Designing a minibinder against a truncated hemoglobin

A tyrosine, its hydroxyl set among phenylalanines and leucines, was the most distinctive residue of the site on this target, a group 1 truncated hemoglobin from Shimazuella.

Target sequence: MPTQTLFHELGGKETIALVVDNFYVKMLADEELKHFFDFTDMKKQKAHLTSFVSFAIGSQEAYKGKSMKDAHAHLQIKPVHFQKTAGHLIATLQELNVPQDKIDTIISKIAPLQDDIVTVKN

The starting design was a two-helix minibinder of 66 residues: SLAEKLAIAVAKLILYYITFVMRLYALIKSIDLDNPEDRKKLQDFQEDFEEEQEKAFKEVFEELSQ

Predicted starting complex, target first:
């Protein structure tokens, strides 16, 4: 089954929704992370995330570059929360038969985001 | 390849979105929703998310353009 072809070449919202759905199953099963969604309508959140990703990769709109450091200045999550979240995303891609060499490339590109996302420590 | 760049972009966008959700949870836990000044903090947080969204789109656009 060319799951990789469907995931990348079709680029469709349905493929993104499949990733999002399977990813949230893992997030909600994680006792360390599930409380982050206590205030969340999960149907709406999955739809929003799917639309957010679909818009970003299908958009032809110009964007304005702005600094993101101020967005993180007063709010913190722990490194373990980022690490577990990334782990569940990677596990989701593995279960959807994304080849390991592509997964390894993805890992190398997302690991530095921890510094961007968790750099504000008070 | 384009397929790899797309997969990387998807992964980055999901991670940015989820960490935003986690920060929103932390904010909600730290405020009193009956207090108007604290509800204003939620509005400010949404503006910060819009700025993060723009940066994420810039990174995705640059990644897909190479």

Every structure and every verdict on binding here came from computation, not experiment. Each mutant was made from the best design so far, the parent sequence, and compared with it. Mutated positions always belong to the binder.

1. I18->T altered a first-helix residue resting on target F23, Y24 and T85, and F61->Q a second-helix residue with no lasting contact. Predicted binding was improved, and both were kept. T18 hydrogen-bonded to target Y24, and Q61 to the backbone of target A56, so either new polar group may have helped.

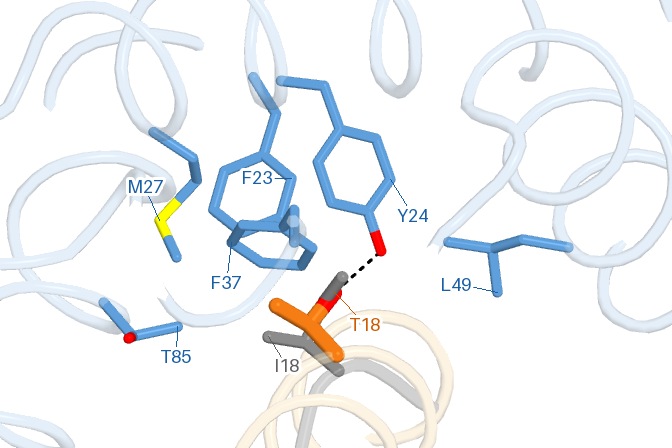
I18->T near target F23, Y24, F37 and T85, with the old side chain gray, the new one orange and target residues blue. The close-ups each come from a single predicted structure, whose polar contacts are dashed; only those that persist from model to model count as bonds in the text.

2. F57->A removed a ring lying against target F52, F55 and A56, while K58->R replaced a lysine grazing target Y63 and G65. The mutant came out far ahead in the prediction and became the parent sequence. A57 met target F52 and Y63, while R58 remained peripheral. Shedding bulk possibly let the helices settle better.

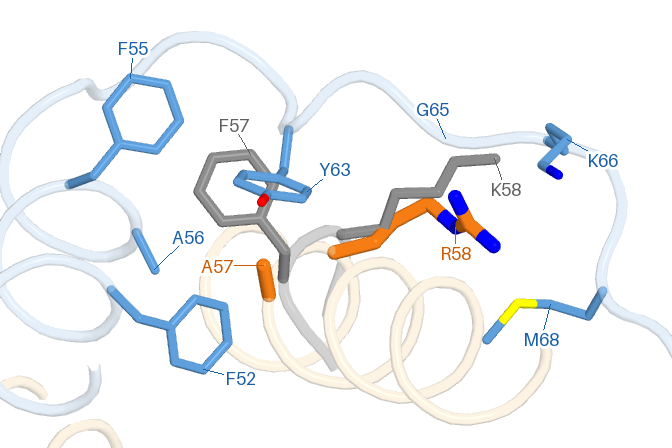
F57->A and K58->R near target F52, F55, A56 and Y63.

3. I8->M changed a contact with target I106 and K109, and Y17->H one with target Q45 and L49. The predicted loss was large. H17 hydrogen-bonded to target Q45 and H48, but M8 lost I106, and the binder's N-terminal end lost contact with target F7. Disturbed packing may have outweighed the new bonds.

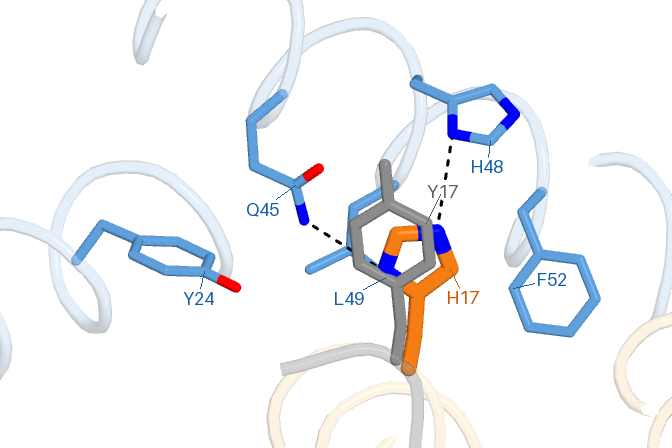
Y17->H near target Q45, H48, L49 and F52.

4. Binder L13 sat against target F52 and V53, and K55 against target M68. With L13->F and K55->N, the design ranked far worse. F13 added target A56 and N55 bonded to the backbone of target K66, yet contacts with target F7 and Q45 disappeared. The larger ring perhaps displaced the first helix.

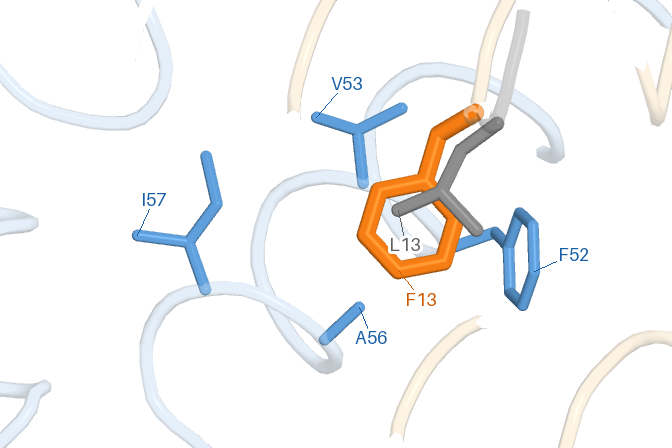
L13->F near target F52, V53 and A56.

5. R23->M replaced an arginine brushing target L75, Q76, I77 and I117, and K55->R a lysine lying on target M68. This brought a predicted gain, and both were carried forward. M23 nestled against I77 and I117, whereas R55 only skimmed M68. An uncharged side chain probably suited that hydrophobic patch better.

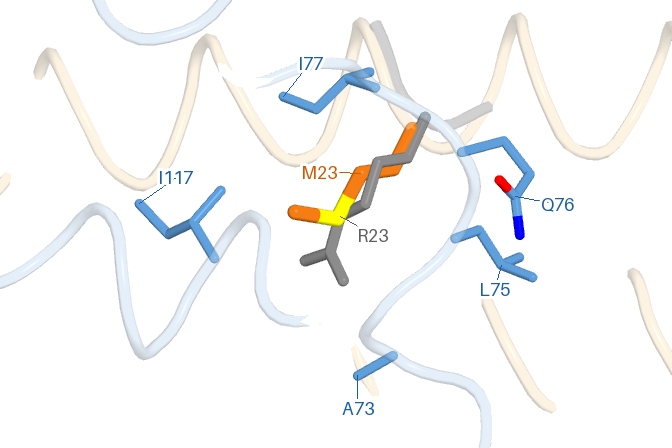
R23->M near target L75, Q76, I77 and I117.

6. A7->L enlarged a residue touching target F7, and Y17->N shortened one spanning target Q45, H48, L49 and F52. Predicted binding was essentially unchanged, so the parent sequence stayed. L7 met target V98 instead, and N17 hydrogen-bonded to Q45 while retaining L49. The ring at 17 seemed dispensable, unless L7 compensated.

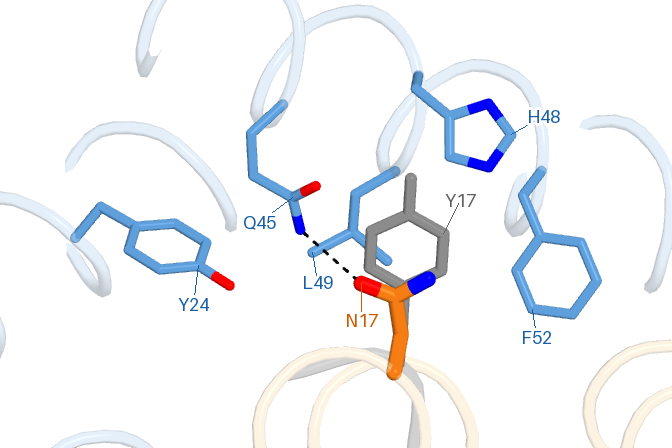
Y17->N near target Q45, H48, L49 and F52.

7. M23->F altered the contact with target I77 and I117, and R58->E reversed a charge at the edge of target Y63. The pair was predicted to be very damaging. F23 additionally reached target M68, H72 and L75, and E58 bonded to the backbone of target Y63 and K64. Binder V21 and M22 lost contacts, however, hinting that the ring crowded the helix.

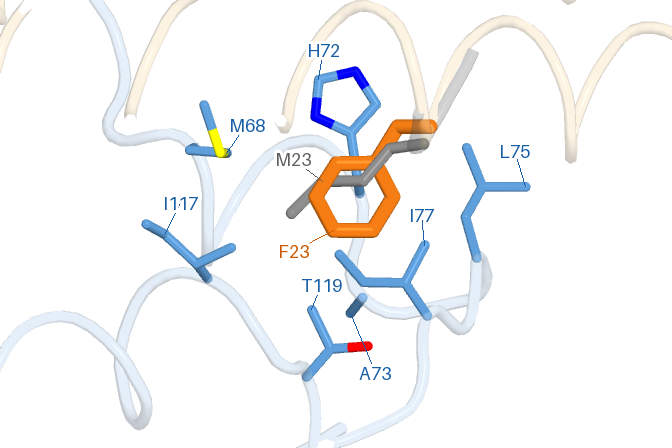
M23->F near target M68, H72, L75, I77 and I117.

8. K12->R changed a lysine loosely adjoining target K109, I110 and L113, and I28->V trimmed a contact with target F39. The mutant fell far behind in the prediction. R12 only grazed I110, V28 had no stable partner, and binder Q61 lost its backbone bond. Those losses offered a plausible explanation.

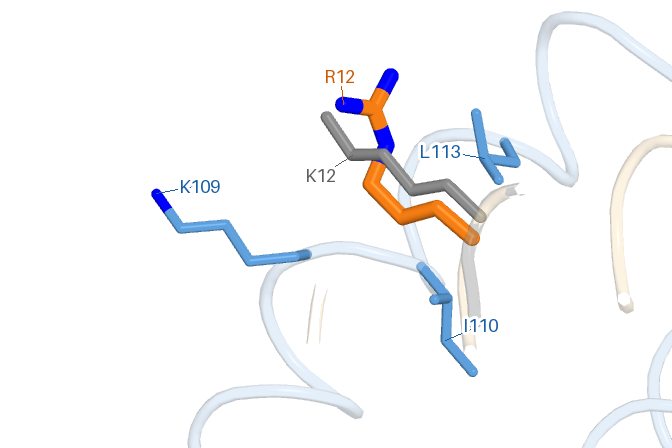
K12->R near target K109, I110 and L113.

9. K12->R, beside target K109, I110 and L113, was next combined with F45->E, whose ring lay on target L75. Predicted binding was sharply reduced. R12 met L113 and E45 still touched L75, a poor partner for a carboxylate. Arginine at 12 was suspect after both losses, though it was never tested alone.

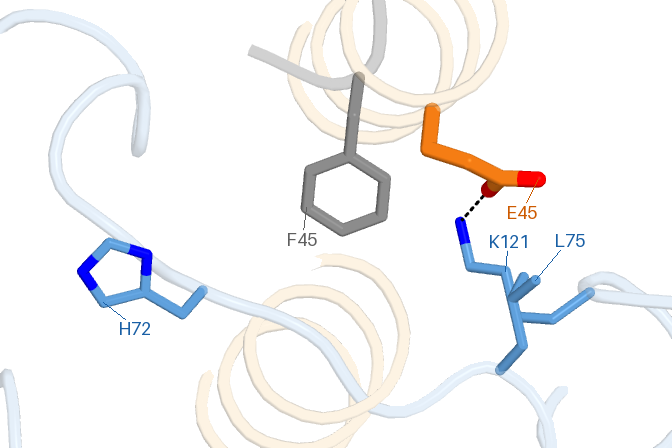
F45->E near target H72, L75 and K121.

10. L6->E put a charge where the binder touched target I57, and E52->H changed a residue without a regular partner. The design ranked worse. E6 stayed against I57, and H52 picked up target M68. Pressing a carboxylate onto isoleucine was the likelier cost.

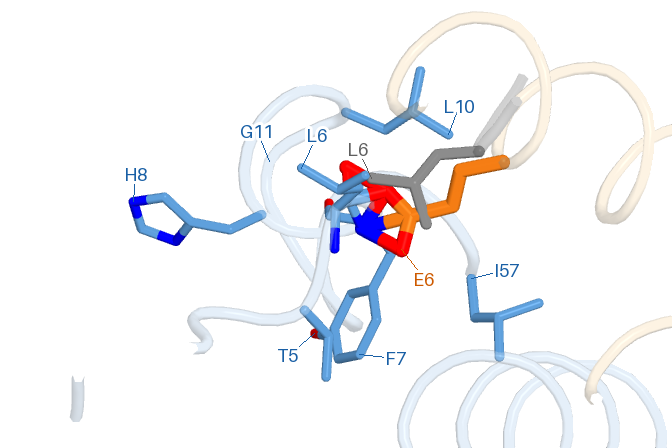
L6->E near target F7, L10, G11 and I57.

11. E52->R reversed the charge of that unengaged glutamate, and E54->D shortened one resting on target Y63. A predicted loss followed. R52 hardly reached target A71, while D54 touched target Y63 and G65. These contacts explained little, although aspartate generally supports helices less well than glutamate.

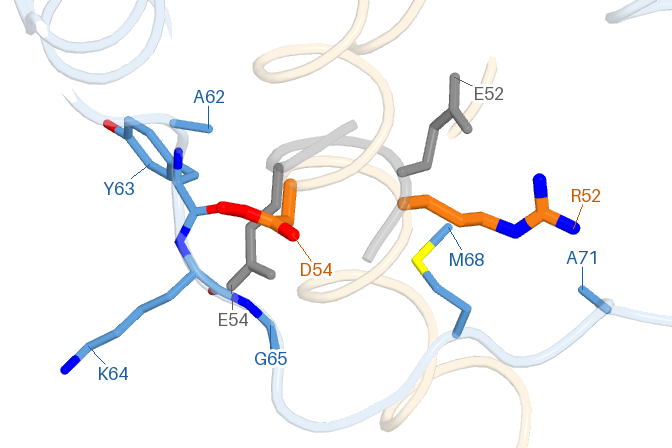
E52->R and E54->D near target Y63, G65, M68 and A71.

12. V10->I enlarged a contact with target V53, and Y16->S removed a ring covering target L113 and I117. The mutant came out behind in the prediction. I10 added target I57, but S16 made no lasting contact. Uncovering those hydrophobic residues probably cost more than the extra methyl group returned.

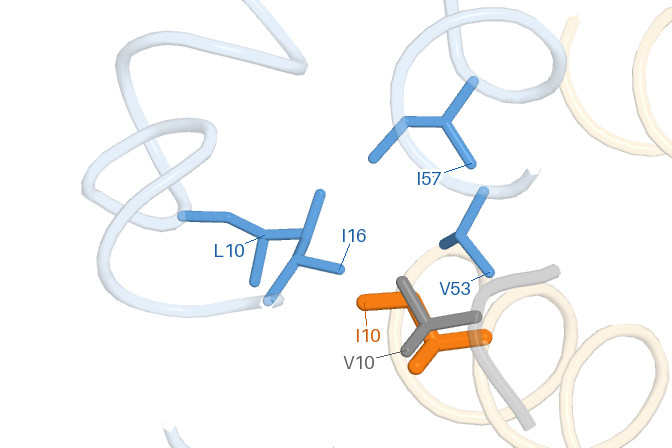
V10->I near target V53 and I57.

13. Binder I8 lay on target I106 and K109, and L64 on target I57. I8->A with L64->F produced a large predicted loss. A8 kept its neighbors but offered less surface, and F64 shifted to target L6. Together with mutant 3, this suggested that isoleucine fitted position 8 particularly well, though both mutants carried another change.

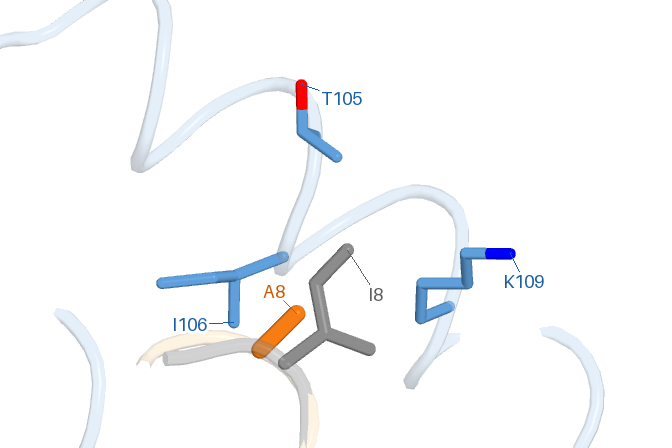
I8->A near target T105, I106 and K109.

14. L15->F altered a residue seated among target F82, T85, A86 and I110, and V21->K one touching target F37 and Q45. Predicted binding was reduced. F15 traded I110 for target L113 and Q114, while K21 lost F37. Both an oversized ring and a charge beside a hydrophobic surface were possible causes.

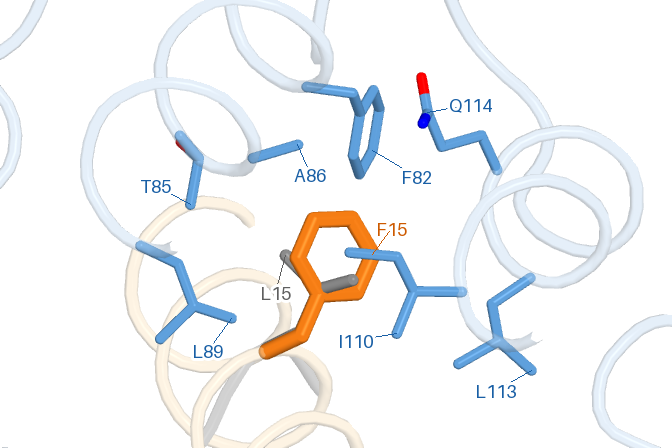
L15->F near target F82, T85, A86, I110 and L113.

15. E4->L replaced a glutamate that touched target T105 and formed a salt bridge with target K102, while Y25->A removed a ring against target H35, F36 and F39. The pair was predicted to be tolerated, but was not adopted. L4 lay on target F7, K102 and T105, and A25 retained only F36. A new salt bridge from binder K29 to target D38 may have offset the losses.

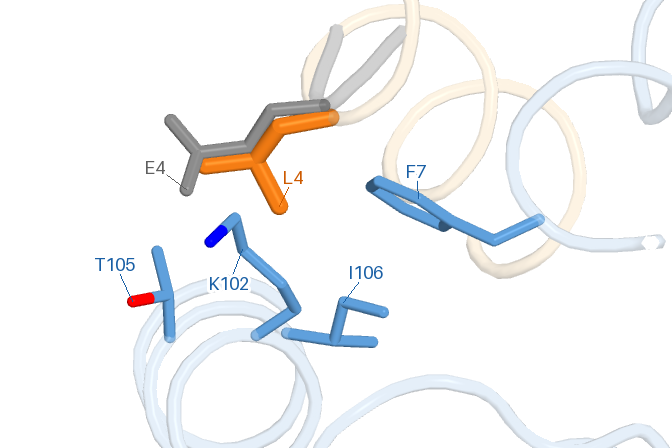
E4->L near target F7, K102 and T105.

16. A3->M lengthened a residue touching target F7, and E54->V replaced the glutamate on target Y63. This mutant ranked worse. M3 added target L10, but V54 left Y63 for target G65, and the binder lost its hold on target L75. Like aspartate, valine may have suited the helix poorly.

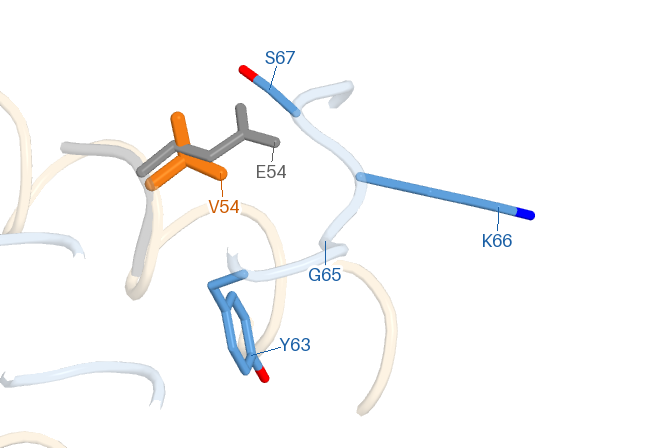
E54->V near target Y63 and G65.

17. E4->R reversed the charge paired with target K102, and L15->K placed a charge among target F82, T85, A86 and I110. The predicted loss was large, and no reliable binding arrangement emerged, so new contacts could not be assigned. Burying lysine and bringing arginine near K102 would both be expected to hurt.

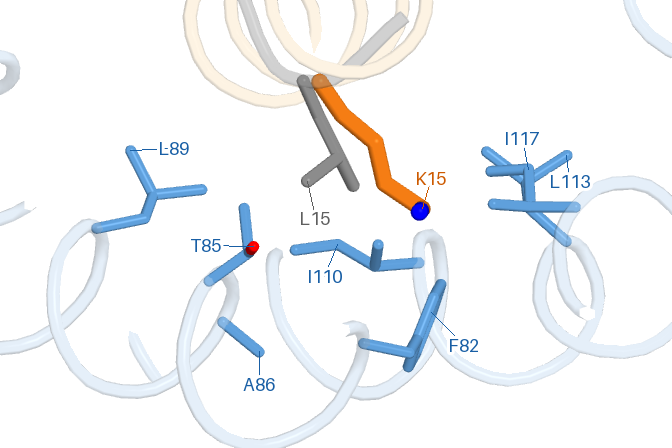
L15->K near target F82, T85, A86 and I110.

18. A11->V enlarged a residue just reaching target L89, I106 and I110, while T18->L replaced the threonine bonded to target Y24. The mutations were predicted to be damaging. V11 engaged those same neighbors more fully and L18 added target M27 and T85, but the hydrogen bond vanished. As in mutant 1, threonine seemed preferable to a larger hydrophobic residue.

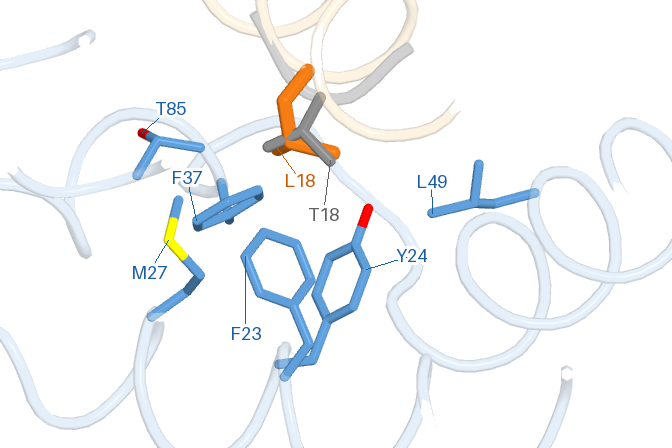
T18->L near target F23, Y24, M27, F37 and T85.

19. M23->A shortened the side chain on target I77 and I117, and A26->N changed one skimming target Q76. The pair was predicted to be advantageous and was kept. A23 touched target L75, N26 bonded to the Q76 backbone, and binder F20 gained target A73 and L75. A smaller residue at 23 may have let that loop approach, although the new bond could also account for the gain.

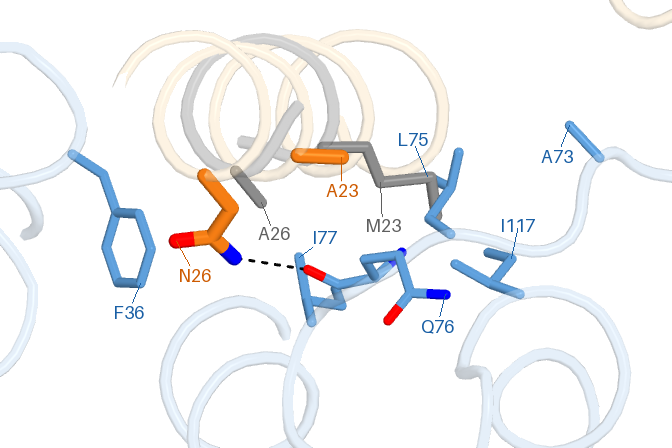
M23->A and A26->N near target L75, Q76, I77 and I117.

Mutant 19 was the best overall, ranking far better than the start, with a confidently predicted interface. It carried I18->T, R23->A, A26->N, K55->R, F57->A, K58->R and F61->Q.

Final sequence: SLAEKLAIAVAKLILYYTTFVMALYNLIKSIDLDNPEDRKKLQDFQEDFEEEQERAAREVQEELSQ

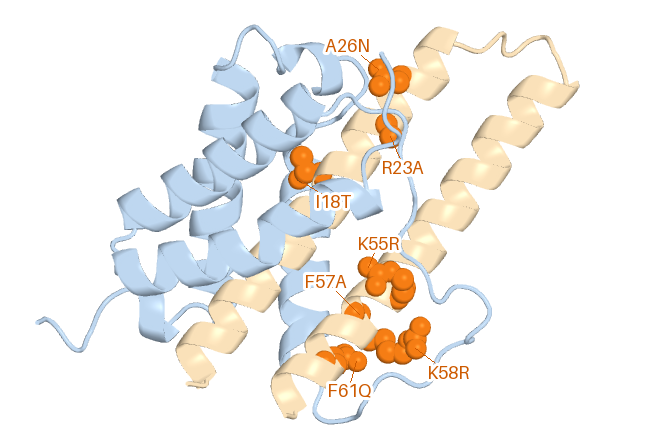
The whole final complex, with the target pale blue, the binder pale orange and side chains differing from the start as orange spheres.

Because mutations came in pairs, preferences at single positions remained inferences. The predictions favored a first helix with closely fitting aliphatic residues: binder I8 on target I106, L13 on target F52 and V53, and L15 among target F82, A86 and I110. Binder I14, never varied, lay among target F23, L49 and L89, while the Y16 ring covered target L113 and I117. Binder positions 17 and 25 appeared able to do without their rings.

The favored polar residues had specific partners: binder T18 with the target Y24 hydroxyl, N26 and Q61 with the target backbone, and R55 with target H72. Alanine was favored at binder positions 23 and 57, with glutamate at 54 and arginine at 58 beside target Y63. The predictions argued against phenylalanine at binder positions 13, 15 and 23, arginine at 12, and charges at the hydrophobic positions 6, 15, 21 and 45. Extra contacts alone did not ensure better predicted binding.